# Mutating a nanobody against a HicB family antitoxin

The target is a type II toxin-antitoxin system HicB family antitoxin from an Armatimonadota bacterium.

Target sequence: MTFTVVLVREEDGGYSVSVPALPGCFTQGDDLPEALRNSIEAIECHLESLHGHGDPIPSDVESCSVDVRHTREAVIYKVAVGAAQPKEVAVA

Starting nanobody, numbered sequentially like the target: QVQLQESGGGLVQAGGSLRLSCAASGSNSKLKYMGWYRQAPGKQRELVAVIFGRNTQYADSVKGRFTISRDNAKNTVYLQMDSLRPEDTAVYYCNASESPGSIDGYWGQGTQVTVSS

In silico complex, binder last:
């Protein structure tokens, strides 16, 4: 399955990542490849938590709005995540 | 250790506005994730708005009415709530984390928002 991720360039040159279809799912990276890799992991953890609680898995968004008034760069990717969900419940 | 102090809650009539504030203390400049959750009686706590760096997300039920903003110099997050409705009545909790992610981190004690019809 695929999810849209929005990467916003921060003042320090890194990227913050949000996932429009998954409220509360954020990550970051120091460069674009790291941020994308981290977004896949963050999505997988979020989906594992939804599965562990018996919550439905949302579909990806068909469109999203990105506010770019306060950043130099915003990049949108679709990332593929695994079909199988990990069984562990995320707890700290 | 980080402590979160909410303020700005209260009683307001439908259609009114409130501004919630949450100040983080304890000298941890690594708090990148900050946000607001709410819990009405008998319901589960739900996400209202979150900010991570320059990224924001809102619950569908508040989109267009609520605005999250942040003052990094003061380690303070704000929630401007406009066009309030009785269904917005809840305890609003501030949440902050050093790591990206939605659940772990520090929680405030909560501030009551009551919207009368």
């Amino acid at each position: 399955m695929t999810f849209t991720v929005v990467l916003v360039r921060e003042e320090d040159g890194g990227y913050s990542v949000s996932v429009p279809a998954l409220p509360g799912c954020f990550t970051q990276g120091d460069d674009l490849p790291e941020a994308l890799r981290n977004s896949i992991e963050a999505i997988e953890c979020h989906l594992e938590s939804l599965h562990g609680h018996g919550d439905p898995i949302p579909s990806d968004v068909e469109s999203c709005s990105v506010d770019v008034r306060h950043t130099r760069e915003a990049v949108i990717y679709k990332v593929a995540v695994g079909a199988a969900q990990p069984k562990e419940v995320a707890v700290a | 250790q980080v402590q979160l102090q909410e303020s700005g809650g209260g009683l307001v009539q439908a259609g009114g506005s409130l501004r919630l504030s949450c100040a983080a203390s304890g000298s941890n400049s690594k708090l990148k994730y900050m946000g607001w959750y709410r819990q009405a009686p008998g319901k589960q706590r739900e996400l209202v708005a979150v900010i991570f760096g320059r990224n924001t997300q809102y619950a569908d039920s508040v989109k267009g009415r609520f605005t999250i903003s942040r003052d990094n110099a003061k380690n303070t997050v704000y929630l401007q709530m406009d066009s309030l409705r009785p269904e917005d009545t809840a305890v609003y909790y501030c949440n902050a984390s050093e790591s990206p992610g939605s659940i772990d981190g520090y929680w405030g004690q909560g501030t009551q928002v009551t919207v009368s019809s």

Every structure and outcome here is a computed prediction, with no lab measurement behind it.

## 1. F52S + N55D

In the binder's CDR2, F52 rests against target S16, F26, T27 and Q28, while N55 touches target V8 and F26 and hydrogen-bonds to S16 and S18. Predicted binding deteriorates versus the starting design, which remains the reference. The variant cannot be placed reliably. Losing an aromatic ring or adding a charge beside hydrophobic residues could each be responsible.

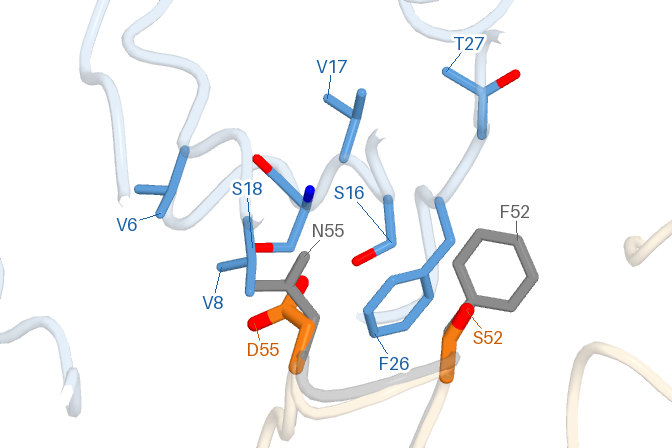
F52S + N55D overlaid on the reference pose near target V8, S16, S18 and F26, with old side chains gray, new ones orange and target residues blue. These views use one predicted model apiece and draw its polar contacts as dashes; only those that persist from model to model count as bonds in the text.

## 2. K32D + D104Y

Binder K32 hydrogen-bonds to target Q28, and D104 in CDR3 has no lasting contact. The pair is expected to weaken the complex and is dropped. No dependable pose emerges, perhaps because the short, acidic aspartate cannot replace lysine's hydrogen bond.

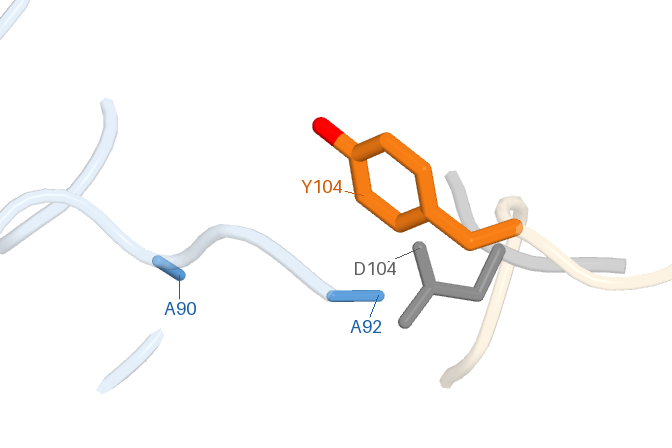
D104Y overlaid on the reference pose, with target A90 and A92.

## 3. R54K + N55G

Binder R54 lies against target V8, E10, H70 and T71 and forms a salt bridge with E11, while N55 bonds to target S16 and S18. This set underperforms the reference in the prediction and is discarded. Its docking is uncertain. Lysine keeps the charge, but glycine offers nothing to replace asparagine's side-chain contacts.

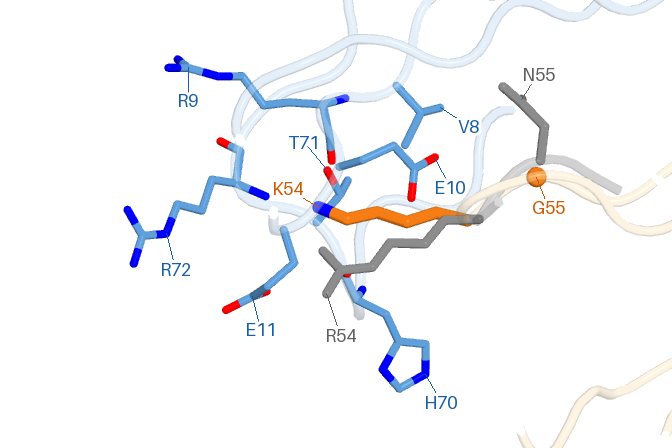
R54K + N55G overlaid on the reference pose near target V8, E10, E11 and H70.

## 4. G53R + R54T

Binder G53 only grazes target E10, while its neighbor R54 reaches target E11 and H70. The variant's predicted binding far outperforms the reference, and it becomes the new reference.

R53 lies against target E10, forms a salt bridge with D12 and hydrogen-bonds to Q28. T54 keeps the backbone bond to target E10 and adds a side-chain bond. Moving the arginine one position along seems to suit this acidic patch, though the two mutations share the credit.

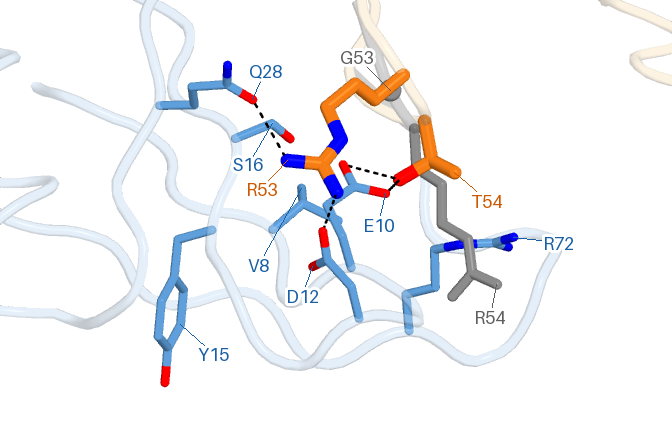
G53R + R54T with target E10, D12 and Q28.

## 5. F52S + T54I

Binder F52 covers target S16, F26 and Q28, and T54 hydrogen-bonds to target E10. These changes sharply decrease predicted affinity and are rejected. No reliable pose is found. Serine gives up the ring and isoleucine the hydroxyl, so two likely anchors disappear together.

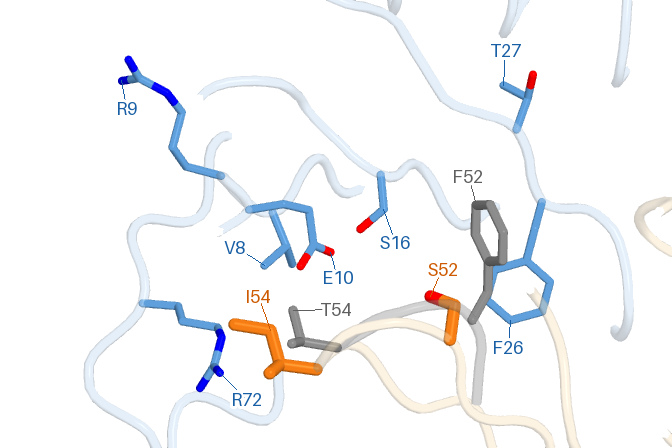
F52S + T54I overlaid on the reference pose near target E10, S16 and F26.

## 6. L31I + N55L + Q57S + S97A

Binder N55 hydrogen-bonds to target V6, S16 and S18, and Q57 to the target backbone at V19, L22 and G24. L31 and S97 have no stable contacts. The mutations produce tighter predicted binding, and all four enter the reference.

L55 settles against target V8, S16, V17, S18 and F26. S57 keeps the bond to target G24 and contact with F26, while I31 and A97 stay off the interface. Burying leucine on this partly hydrophobic strand surface plausibly outweighs the lost hydrogen bonds, but its effect is not isolated.

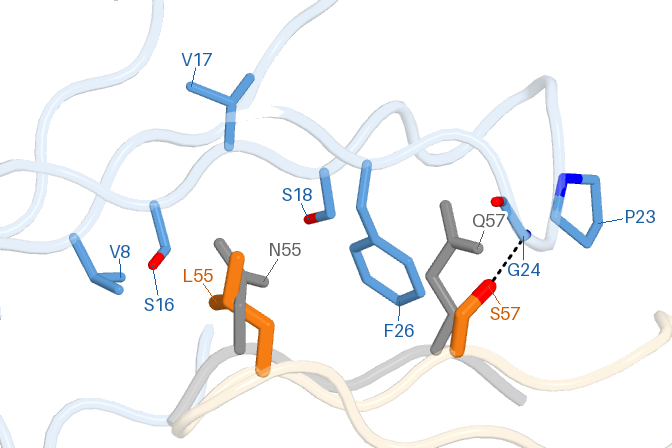
N55L + Q57S with target V8, S16, V17, S18, G24 and F26.

## 7. Y33R + S102P

Binder Y33 in CDR1 leans on target F26, and S102 has no regular partner. Predicted binding improves, making this variant the reference.

R33 hydrogen-bonds to the backbone of target G24. Binder P100 gains contact with target T27, while R53 loses its bond to target Q28. P102 makes no persistent contact, but may help by stiffening CDR3.

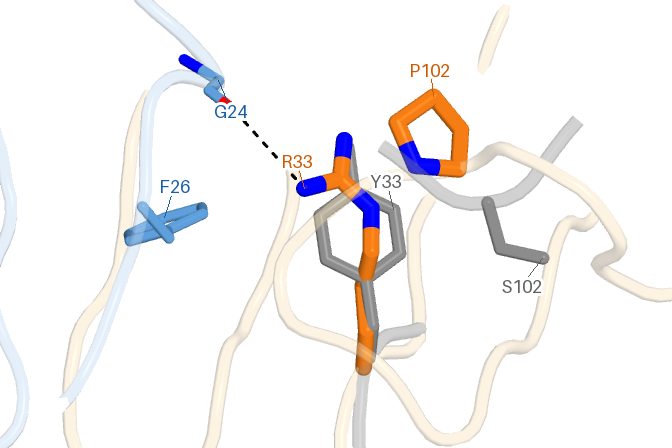
Y33R + S102P with target G24 and F26.

## 8. R33Y + F52L

Binder R33 bonds to target G24, and F52 sits on target S16, F26 and Q28. The pair is expected to weaken the complex greatly, so the reference stands. The pose becomes uncertain. Earlier designs docked with Y33, which casts suspicion on F52L: leucine is hydrophobic but lacks the broad, flat ring.

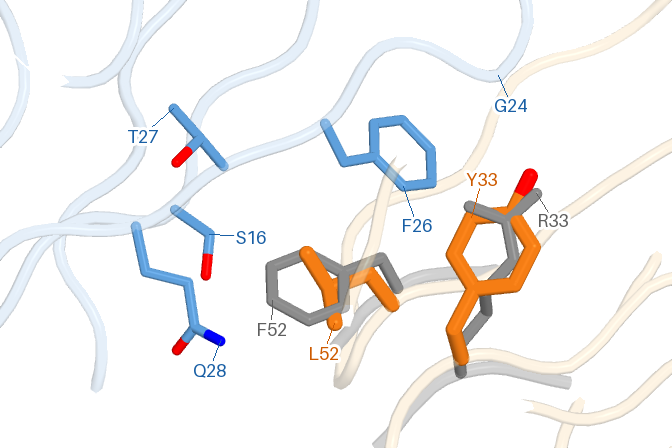
R33Y + F52L with target S16, G24, F26 and Q28.

## 9. R33K + R53K + L55K + P100I

Binder R33 bonds to target G24, R53 pairs with target D12, L55 covers the strands around target V8, and P100 touches target F26 and T27. The set falls far short of the reference in predicted binding and is dropped. It has no trustworthy pose. Burying a charge at position 55 looks costly, though any of the mutations could contribute.

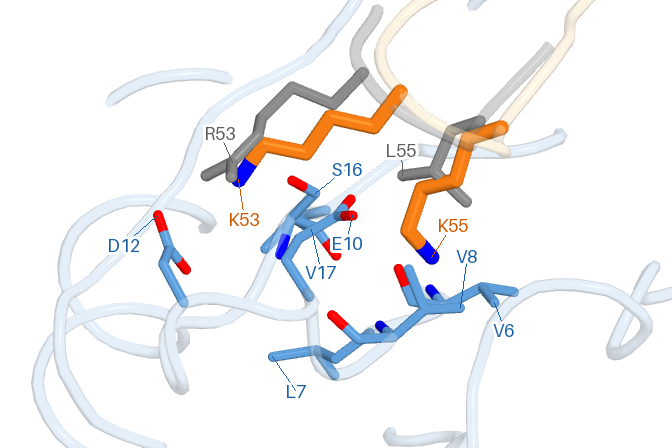
R53K + L55K overlaid on the reference pose near target V8, E10, D12 and V17.

## 10. R53K + S57G + Y58G + P100D

Binder R53 pairs with target D12, S57 bonds to target G24, Y58 brushes target P23, and P100 meets target F26 and T27. The variant's predicted binding greatly underperforms the reference, which stays.

K53 bonds to target Q28 but lacks the salt bridge to D12. G57 loses the bond to target G24, and D100 no longer holds any contact. These losses probably add up.

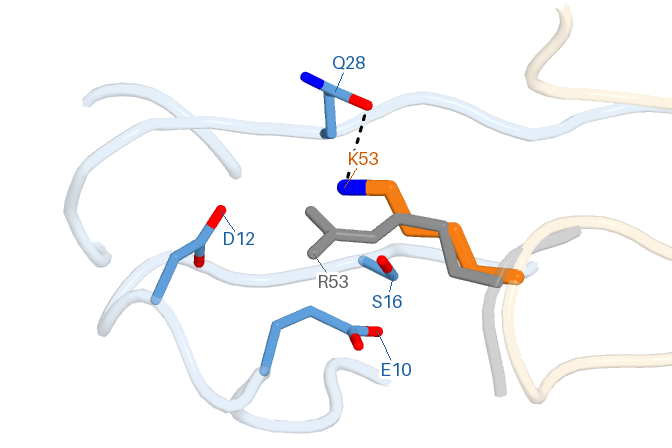
R53K with target E10, D12, S16 and Q28.

## 11. N28S + R53G + T56I + S57Q

Binder R53 engages target E10 and D12, S57 bonds to target G24, T56 skims target F26, and N28 has no fixed partner. The changes decrease predicted affinity and are not kept.

Q57 preserves the bond to target G24, but G53 cannot form a salt bridge. The binder shifts: K32 gains bonds to target S16 and Q28, while L55 and P100 leave target F26 and R33 releases G24. Losing R53 may be what lets it slide.

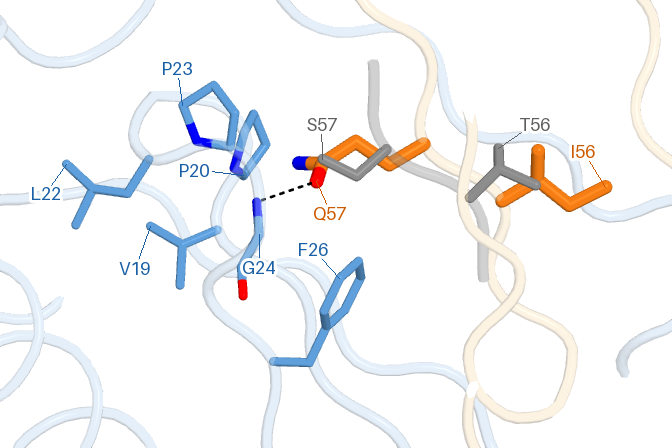
T56I + S57Q with target P23, G24 and F26.

## 12. K32R + P100V

Binder K32 now only brushes target Q28, and P100 lies against target F26 and T27. The result is much weaker predicted binding, and the reference is retained. R32 and V100 touch the same partners as before, so contacts do not explain the drop. Proline's rigidity may matter for the shape of CDR3.

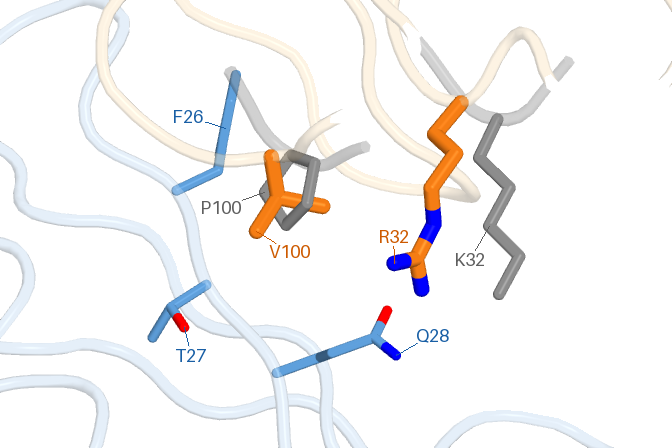
K32R + P100V with target F26, T27 and Q28.

## 13. N28T + S99T

Neither binder N28 nor S99 holds a contact with the target. Predicted binding deteriorates, and both mutations are discarded. The threonines also stay off the interface, and binder R53 even regains its bond to target Q28, so the contacts leave this result unexplained.

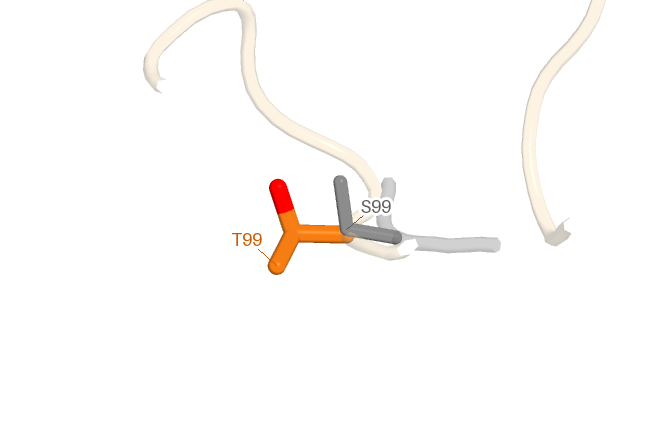
S99T, with no target residue close enough to show.

## 14. K32S + R53K + Y58D + A59S

Binder R53 forms its salt bridge with target D12. K32 lightly touches target Q28, as Y58 and A59 do target P23. The set is expected to weaken the complex substantially and is rejected.

K53 again reaches target Q28 instead of D12, and binder T54 loses its packing against target E10. Positive charge alone seems insufficient at position 53, although the other mutations cloud the comparison.

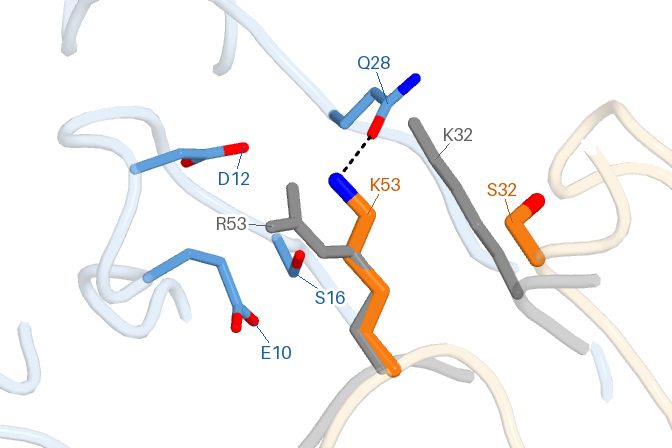
K32S + R53K with target E10, D12, S16 and Q28.

## 15. R33E + T54G

Binder R33 bonds to target G24, while T54 bonds to target E10 and touches H70. The pair ranks far below the reference in predicted binding and is dropped.

E33 only skims target F26, and G54 loses hold of the target. Glutamate cannot donate a hydrogen bond to a backbone carbonyl and glycine has no hydroxyl, so both probably hurt.

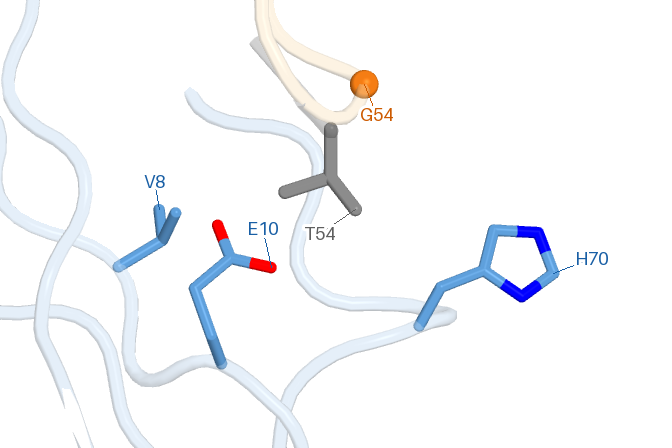
T54G with target V8, E10 and H70.

## 16. F52V + S57G

Binder F52 and S57 both touch target F26, and S57 also bonds to target G24. The variant's predicted binding is far poorer, leaving the reference in place.

V52 still reaches target F26, but the binder shifts. G57 and R33 lose their bonds to target G24, and L55 leaves target V8 and V17. The smaller side chains apparently cannot hold the original arrangement.

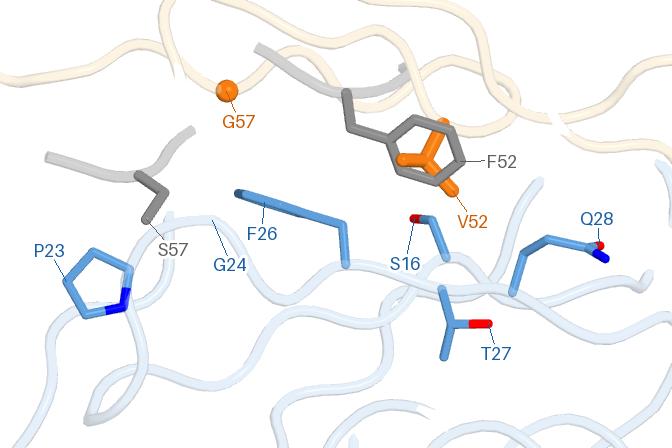
F52V + S57G with target S16, G24, F26, T27 and Q28.

## 17. V50L + P100E

Binder V50 and P100 both rest on target F26, with P100 also meeting T27. The changes markedly decrease predicted affinity and are discarded.

Both replacements keep those contacts, and binder R53 gains a salt bridge with target E10, but R33 loses its bond to target G24. Larger side chains may crowd the area around target F26, or CDR3 may miss its proline.

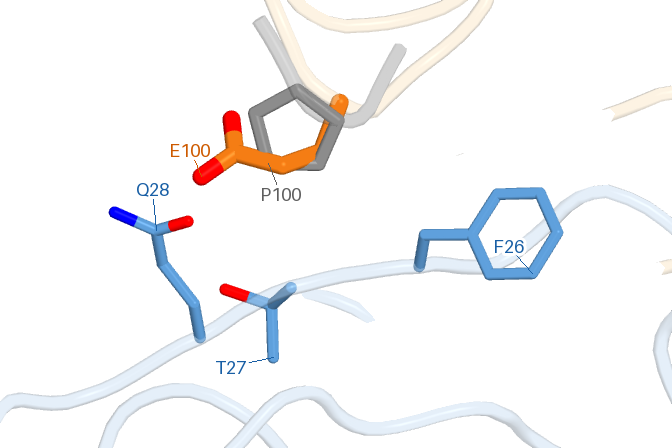
P100E with target F26, T27 and Q28.

## 18. K32R + F52N + L55F + P100L

Binder F52, L55 and P100 all contact target F26, while K32 grazes target Q28. The set yields far weaker predicted binding and is not adopted. No convincing pose remains. A ring at position 55 evidently does not rescue this combination, which probably disrupts the fit around target F26 from several sides.

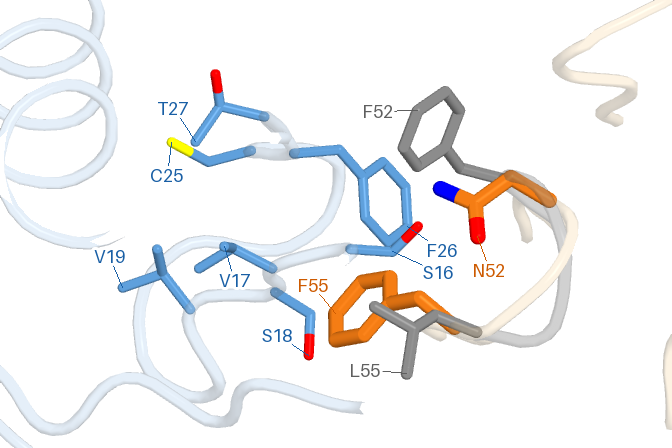
F52N + L55F overlaid on the reference pose near target S16, V17, S18 and F26.

## 19. V50P + Y58H

Binder V50 touches target F26, and Y58 just reaches target P23. Predicted binding deteriorates, so the reference stays.

P50 and H58 keep those contacts, but binder S57 loses both target G24 and F26. Proline may distort the strand leading into CDR2 and displace the serine.

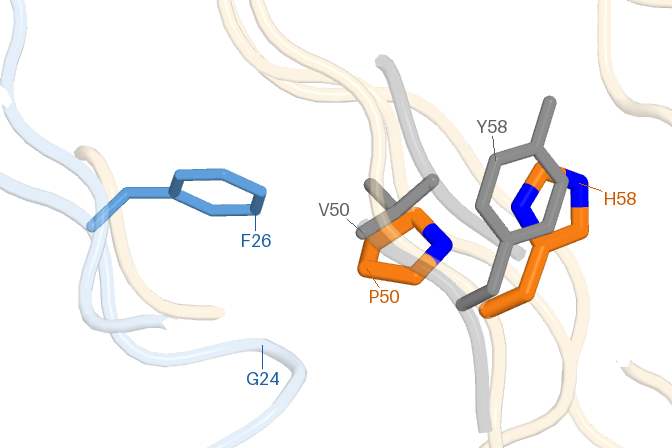
V50P + Y58H with target G24 and F26.

## What this target wants from a binder

The best design is variant 7, predicted to bind far better than the start and with a confidently modeled interface. It carries L31I + Y33R + G53R + R54T + N55L + Q57S + S97A + S102P.

Final sequence: QVQLQESGGGLVQAGGSLRLSCAASGSNSKIKRMGWYRQAPGKQRELVAVIFRTLTSYADSVKGRFTISRDNAKNTVYLQMDSLRPEDTAVYYCNAAESPGPIDGYWGQGTQVTVSS

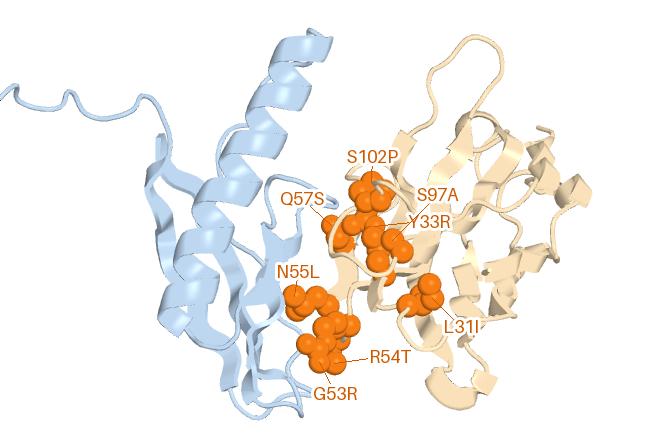
The final complex, with the target pale blue, the binder pale orange and side chains that differ from the start as orange spheres.

The predictions favor a close hydrophobic fit around target F26, mostly supplied by CDR2. The binder does best with an aromatic F52, an aliphatic L55 reaching target V8 and V17, a compact V50, and a rigid P100 from CDR3. Framework L47 adds contact with target P23.

Polar contacts flank that core. At the target's acidic E10 and D12, the predictions favor binder R53 for the salt bridge and T54 for hydrogen bonding. At the backbone of target G24, they favor hydrogen-bond donors, here binder R33 and S57.

They disfavor replacing binder F52 or P100, putting a charge at 55, swapping R53 for lysine, placing an acid at 33, or cutting 54 or 57 back to glycine. Every mutation was tested alongside others, so these preferences are inferences, strongest where a pattern recurs, as at binder positions 52, 53 and 100.